Scientist: A phenylalanine sits on a loop beside helices bearing basic and nonpolar side chains. That is our site, on a MarR family winged helix-turn-helix transcriptional regulator from Alphaproteobacteria.

The target is: MAPAGLSVSQFSILSLLQAYQSLKITSLAEMLSMERTTLVRALKPLQAAGWIVAGRADSGRAFDVTLSPSGDAKVAEAIPLWKSAQDAFEREVGQDRAVRIRDEILELNLGG

The starting antibody Fv is: VH: QVKLVESGGGVVQPGRSLRLSCEASGFDVEDYDMHWVRQAPGKGLEWVAVIDFLEGNKYYADSVKGRFTISRDNSKNTVFMQMDSLRAEDTAVYYCHRTDPVTGFEDTYWGQGTLVTVSS VL: DIQMTQSPSTLSASVGDRVTITCRASQSVEKDLAWYQQKAGKAPKLLIYKASSLASGVPSRFSGSGSETDFTLTISSLQPDDVATYYCQQYEYFPLTFGQGTKVEIK

The two are predicted to dock like this:
């Protein structure tokens, strides 16, 4: 379950940032329904990889998370791999069952 | 339970250095924004510095920029403040305090403070 | 840097009185404003965050209001335990800044 070397949580964070480019950390937590400590710890590997830029610009305290150019490239690489893994899984277990399993796994990982 | 214990205060001459420590228990310092706040005797509160949870980015009050350095050692669960080129106006009780980087200031905890006296 | 100006500097009131302390920021800090209570010889205690949200364990006689540049802390019925110095603090921008304090006394 790690296409492109991303966990479900990591892929979900990066995909959301691709859609919005930049989000406040509070918005990110709310949109992903992610517990504070889980989000804090999930962001650290993404920043260490250089895929996100997180900080406070121009002396503002507002903490923003932004997709970096390398992060955007990583999402672009990851999407077809995640799609291929999804398609292969659906081929083995059936589309309805695969969707239910994926949704349950996504809910578990994002909820913490 | 959450606890913050400051240490390293003392009496020093102007121009000298001190290093303050803030040892945390009940949480990991790397998951929070960690601050120093000071209060000169008989005066109000002054924010001094923060080290953030993510990149360890550091921000300082203008009065201490270039002289003070905040840092942390996650293996010791401790935040430090290196205070160089100390001046009489740096005389204060120094508090370590924690804030939640996601939810903001509603989750704040303070240490007991450590006194720094800069005197000839 | 954002200047935080509190008024009044000292306030004397009777037990049971409604007490109001104001805090003005030199520029908008939205709702990123906290109120602290500090008693002699002790660390500050958070009362209000986000301009109007009551911190855990704080008596309901304390309330906060305002946004942008003008903020108010209200004690609906002053109690002897409320004798302290009160500070506002903006936390929208670094450097974080405190007001100069308001000392509240009982007549």
């Amino acid at each position: 379950m790690a296409p492109a070397g991303l966990s479900v949580s990591q892929f979900s964070i990066l995909s959301l940032l691709q859609a919005y480019q930049s989000l406040k950390i509070t918005s990110l937590a709310e949109m992903l329904s992610m517990e504070r400590t889980t989000l804090v710890r999930a962001l650290k590997p993404l920043q260490a990889a250089g895929w996100i830029v997180a900080g406070r610009a121009d002396s503002g305290r507002a903490f923003d998370v932004t997709l970096s150019p390398s992060g955007d490239a990583k999402v672009a690489e990851a999407i077809p791999l995640w799609k291929s893994a999804q398609d292969a899984f659906e081929r083995e277990v059936g589309q309805d069952r695969a969707v239910r399993i994926r949704d349950e796994i996504l809910e578990l990982n994002l909820g913490g | 339970q959450v606890k913050l214990v400051e240490s390293g205060g003392g009496v020093v001459q102007p121009g000298r250095s001190l290093r303050l420590s803030c040892e945390a228990s009940g949480f990991d310092v790397e998951d929070y924004d960690m601050h120093w706040v000071r209060q000169a005797p008989g005066k109000g509160l002054e924010w001094v510095a923060v080290i953030d949870f993510l990149e360890g980015n550091k921000y300082y009050a203008d009065s201490v920029k270039g002289r003070f350095t905040i840092s942390r050692d996650n293996s010791k669960n401790t935040v430090f403040m290196q205070m160089d080129s100390l001046r009489a106006e740096d005389t204060a009780v120094y508090y370590c305090h924690r804030t939640d980087p996601v939810t903001g200031f509603e989750d704040t905890y303070w240490g007991q403070g450590t006194l720094v006296t800069v005197s000839s | 840097d954002i200047q935080m100006t509190q008024s009044p500097s000292t306030l004397s009131a009777s037990v049971g009185d409604r007490v109001t302390i104001t805090c003005r920021a030199s520029q908008s800090v939205e709702k990123d404003l906290a109120w602290y209570q500090q008693k002699a010889g002790k660390a500050p205690k958070l009362l209000i965050y986000k301009a109007s949200s009551l911190a855990s364990g704080v008596p309901s006689r304390f309330s906060g209001s305002g946004s942008e540049t003008d903020f108010t802390l209200t004690i609906s019925s002053l109690q002897p335990d409320d004798v302290a110095t009160y500070y506002c603090q903006q936390y929208e921008y670094f450097p974080l800044t405190f007001g100069q304090g308001t000392k509240v006394e009982i007549k």

Colleague: That residue is F63. Numbering runs sequentially along each chain; HC and LC mark the antibody's heavy and light chains, and unmarked residues are the target's. All structures and binding effects here are computed predictions, not experimental measurements.

Scientist: What does LC Y91D do?

Colleague: Predicted affinity is essentially unchanged, so the starting design remains the incumbent, our best so far. The tyrosine lies against R61 and makes a backbone hydrogen bond to it, whereas aspartate only grazes it. LC D32 loses its salt bridge to R61, but LC L96 gains contact there, perhaps compensating.

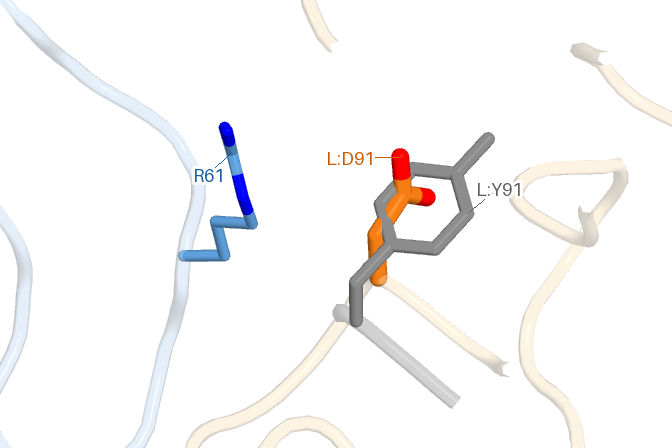
LC Y91D beside R61, with the old side chain gray, the new one orange and target residues blue. Here and below, any dashes link polar atoms that lie close in one sampled model; the text counts only contacts that most of the models share.

Scientist: And HC Y32E + HC V102M?

Colleague: The pair is expected to reduce affinity greatly. Originally, HC Y32 hydrogen-bonds to R36, and HC V102 touches I25, T26 and R36. The new design cannot be placed reliably on the target, so its contacts offer no explanation.

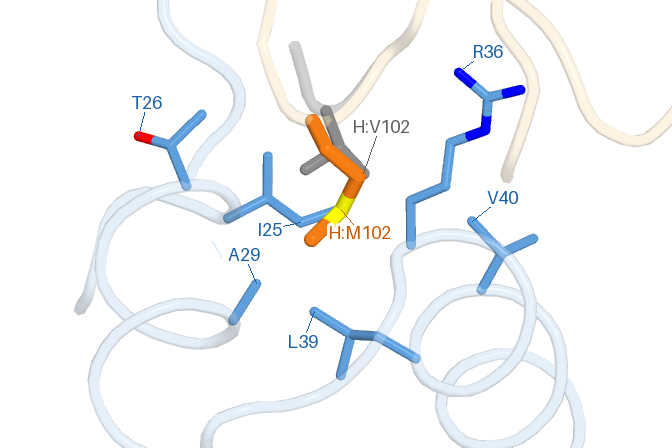
HC V102M with I25, T26, R36 and L39.

Scientist: What about HC D33Y + LC E92W?

Colleague: This is expected to enhance affinity greatly and becomes the incumbent. The antibody shifts, giving up salt bridges from HC D33 and HC D52 to R56, while HC Y33 and HC H35 settle against F63. LC W92 lies along K24 and R61, its backbone hydrogen bond moving from R61 to A62. Aromatic packing around F63 may help, but neither substitution is isolated.

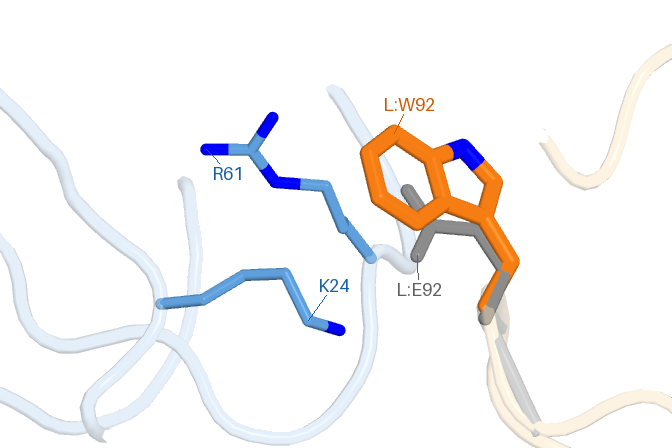
LC E92W near K24 and R61, with the old binder overlaid on the new pose.

Scientist: How does HC L54W + HC Y59S + HC V102T compare?

Colleague: A large reduction in affinity is expected. HC W54 reaches I52, A54 and V65 but leaves K44, HC S59 bonds to the A57 backbone, and HC T102 trades L39 for I25. Backbone hydrogen bonds from HC D31 to R36 and HC E55 to Q47 disappear, possibly outweighing the added packing.

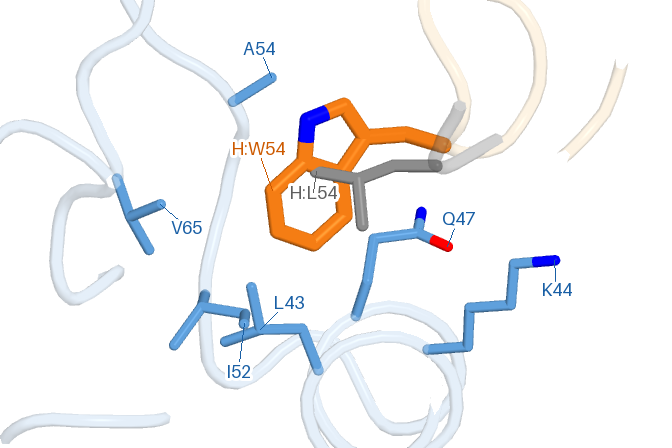
HC L54W among L43, K44, Q47, I52, A54 and V65.

Scientist: And HC Y33R + HC F53W?

Colleague: Expected affinity falls sharply. HC R33 still touches F63, and HC W53 keeps the phenylalanine's partners while adding K44 and a hydrogen bond to the V40 backbone. HC E55 stops packing against Q47. The contacts hardly explain the drop, though a charge beside nonpolar F63 could be costly.

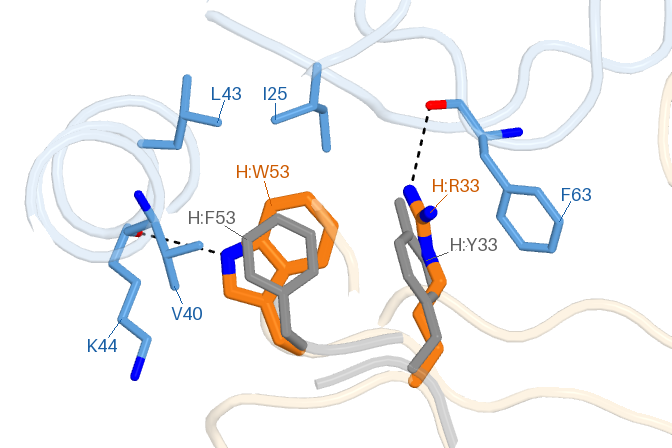
HC Y33R + HC F53W with I25, V40, L43, K44 and F63.

Scientist: What comes of HC Y59E + HC P101R + LC F94Y?

Colleague: They are expected to reduce affinity substantially. HC E59 has no stable partner, where tyrosine had only marginal ones. HC R101 reaches F63 but brings positive charge near K24, while LC Y94 and HC F105 lose contact with F63. Both repulsion and disturbed packing may contribute.

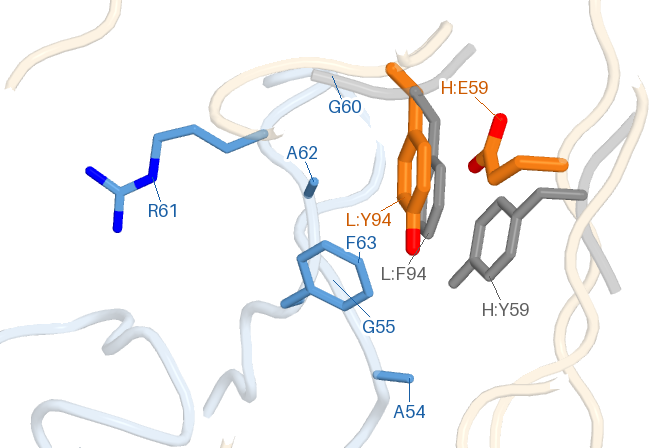
LC F94Y + HC Y59E with A54, G55, G60, A62 and F63.

Scientist: And HC V102P + LC Y93W?

Colleague: Lower affinity is predicted. HC V102 rests against R36 and L39, whereas proline merely brushes T26. LC W93 meets G60 and R61 just as tyrosine does, so the larger ring seems to offer little in return.

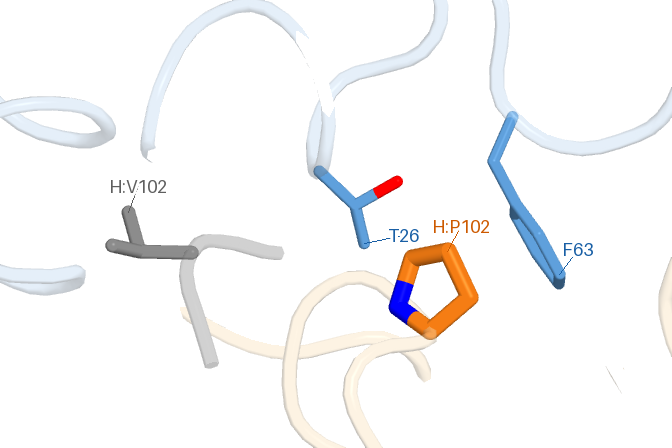
HC V102P with T26 and F63, with the old binder overlaid on the new pose.

Scientist: How about HC Y32W + HC G104R + LC Y93F?

Colleague: This design is expected to reduce affinity markedly. Both aromatic replacements keep their partners, R36 for HC W32, and G60 and R61 for LC F93. HC R104, replacing a glycine that skims T26, presses against T26 and K24. Like charges meeting at K24 are again a plausible cost.

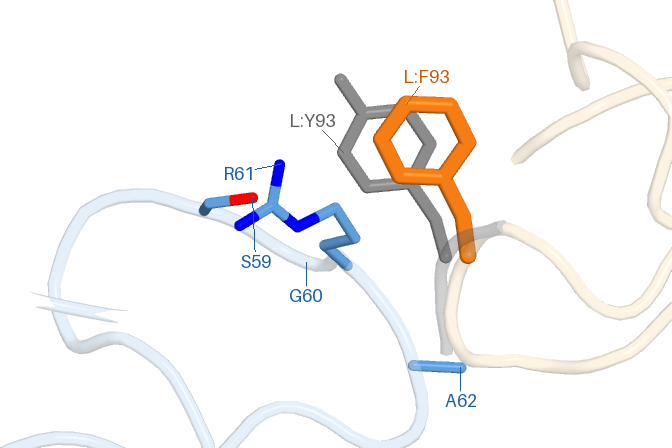
LC Y93F beside S59, G60, R61 and A62.

Scientist: What does HC E55G + HC G56D + LC W92E give?

Colleague: It is expected to enhance affinity and takes over as incumbent. The restored LC E92 keeps the backbone bond to A62 and now forms salt bridges with K24 and R61; LC E30 also pairs with K24. HC G55 largely lets go of Q47, and HC D56 has no steady partner. Charge pairing in the shifted pose may explain the gain, though the substitutions cannot be separated.

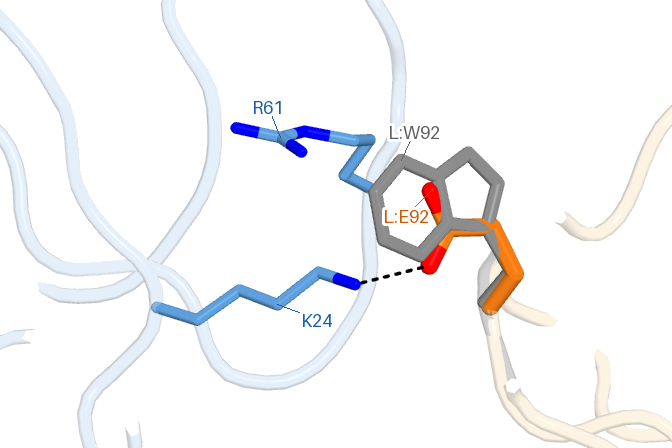
LC W92E with K24 and R61.

Scientist: And HC Y33H + HC G55S + LC E92Q?

Colleague: Affinity is expected to decline. LC Q92 retains the backbone bond but, being neutral, forfeits the salt bridges, and LC E30 also parts from K24. HC H33 keeps F63 but loses I25, while HC S55 makes no lasting contact. This fits a preference for acidic partners near K24.

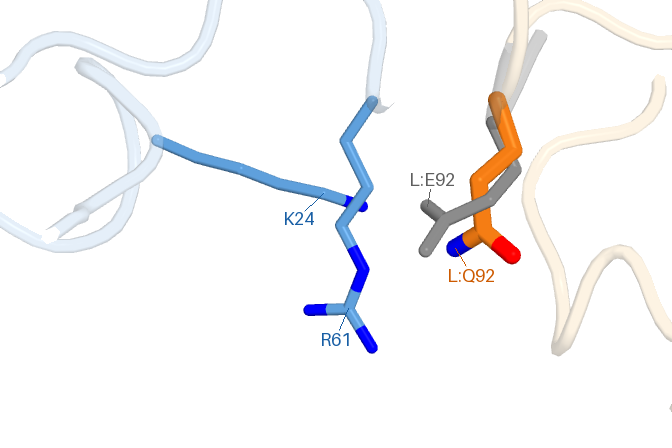
LC E92Q with K24 and R61.

Scientist: What about HC D31K + HC V102E?

Colleague: A steep loss of affinity is predicted. HC D31 makes a backbone hydrogen bond to R36, touches V40 and pairs with K44; lysine keeps only a faint touch on R36. HC E102 meets T26 and R36 without forming a salt bridge. Reversing a charge against this basic helix probably hurts.

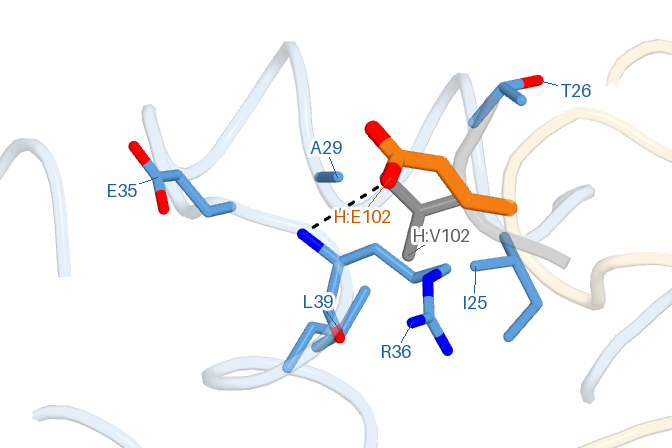
HC V102E near T26, E35, R36 and L39.

Scientist: And HC D100Y + LC L96F?

Colleague: Together they are expected to reduce affinity greatly. HC Y100 exchanges the aspartate's salt bridge to R36 for contact with V40, and HC D31 and HC Y32 lose their holds on R36 too. LC F96 adds A62 while LC F94 loses F63. Disruption around R36 may be the larger cost.

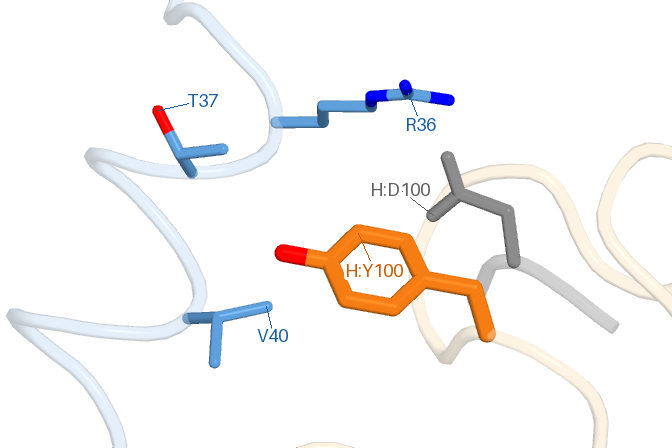
HC D100Y with R36, T37 and V40.

Scientist: What does HC L54M do alone?

Colleague: Expected affinity holds about level, and the incumbent stays. Methionine keeps L43 and Q47 and trades K44 for A54 and V65, while LC E92 touches R61 without its salt bridge. This patch seems to accept either aliphatic side chain.

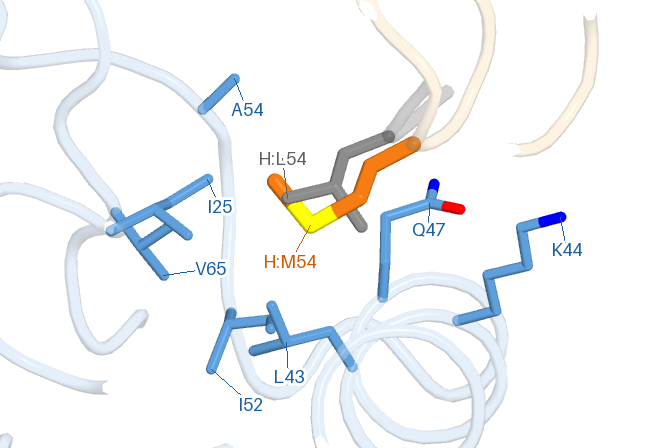
HC L54M among L43, K44, Q47, A54 and V65.

Scientist: And HC Y33L + HC F53Y?

Colleague: Predicted affinity drops a long way. HC L33 keeps F63 but not I25, and HC Y53 leaves I25, V40 and L43 for K44. HC D31 and HC Y32 also lose contacts with R36. The added hydroxyl may suit the nonpolar patch poorly, and new hydrogen bonds elsewhere apparently cannot compensate.

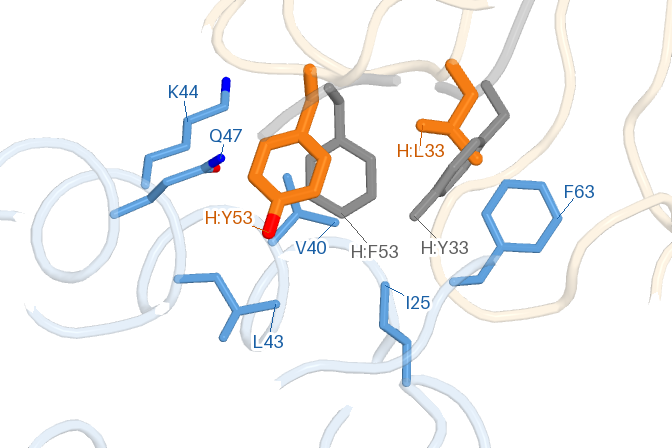
HC Y33L + HC F53Y with I25, V40, L43, K44 and F63.

Scientist: How does HC N57L fare?

Colleague: It is expected to enhance affinity, making it the incumbent. Asparagine scarcely reaches A54, whereas leucine rests against it, plausibly a better match for a methyl group. HC D52 gains a hydrogen bond to Q47, HC E30 swaps its backbone bond to K44 for a salt bridge, and HC L54 meets A48, although it and HC F53 leave L43.

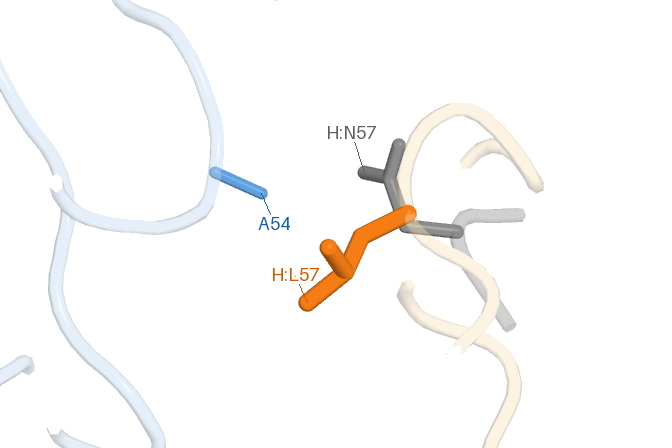
HC N57L beside A54.

Scientist: Which design is best overall?

Colleague: The one carrying HC D33Y + HC E55G + HC G56D + HC N57L, with the light chain back at its starting sequence. The combination is expected to enhance affinity greatly over the start, and its interface is confidently predicted.

Its sequence is: VH: QVKLVESGGGVVQPGRSLRLSCEASGFDVEDYYMHWVRQAPGKGLEWVAVIDFLGDLKYYADSVKGRFTISRDNSKNTVFMQMDSLRAEDTAVYYCHRTDPVTGFEDTYWGQGTLVTVSS VL: DIQMTQSPSTLSASVGDRVTITCRASQSVEKDLAWYQQKAGKAPKLLIYKASSLASGVPSRFSGSGSETDFTLTISSLQPDDVATYYCQQYEYFPLTFGQGTKVEIK

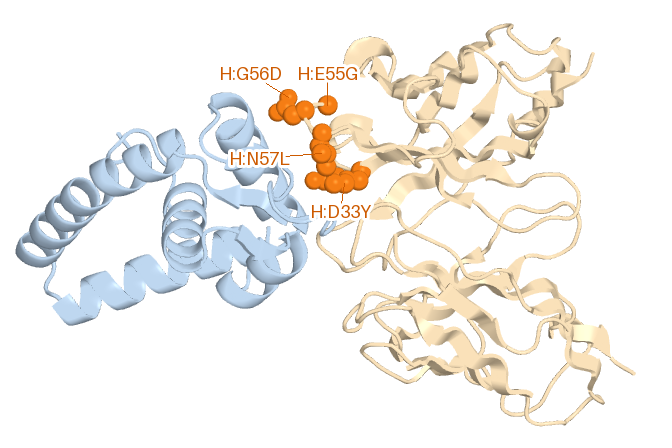
The final complex, with the target pale blue, the binder pale orange and side chains differing from the start as orange spheres.

Scientist: So what does this target want from a binder?

Colleague: The predictions favor surrounding F63 with rings and nonpolar side chains: HC Y33, HC H35, HC P101, HC F105, LC F94 and LC L96. They also favor phenylalanine at HC 53 against V40, leucine or methionine at HC 54, leucine at HC 57 against A54, and valine at HC 102. Acidic residues meet the surrounding charges, with HC D100 at R36, HC E30 and HC D31 at K44, and LC E30, LC D32 and LC E92 at K24. Backbone hydrogen bonds from LC E92 and LC F94 hold the target's loop.

The cautions are less certain because they come from combined substitutions. The predictions favor keeping positive charge away from K24 and K44, preserving the acid at R36, and avoiding larger aromatics at HC 53 and HC 54, even when these add contacts.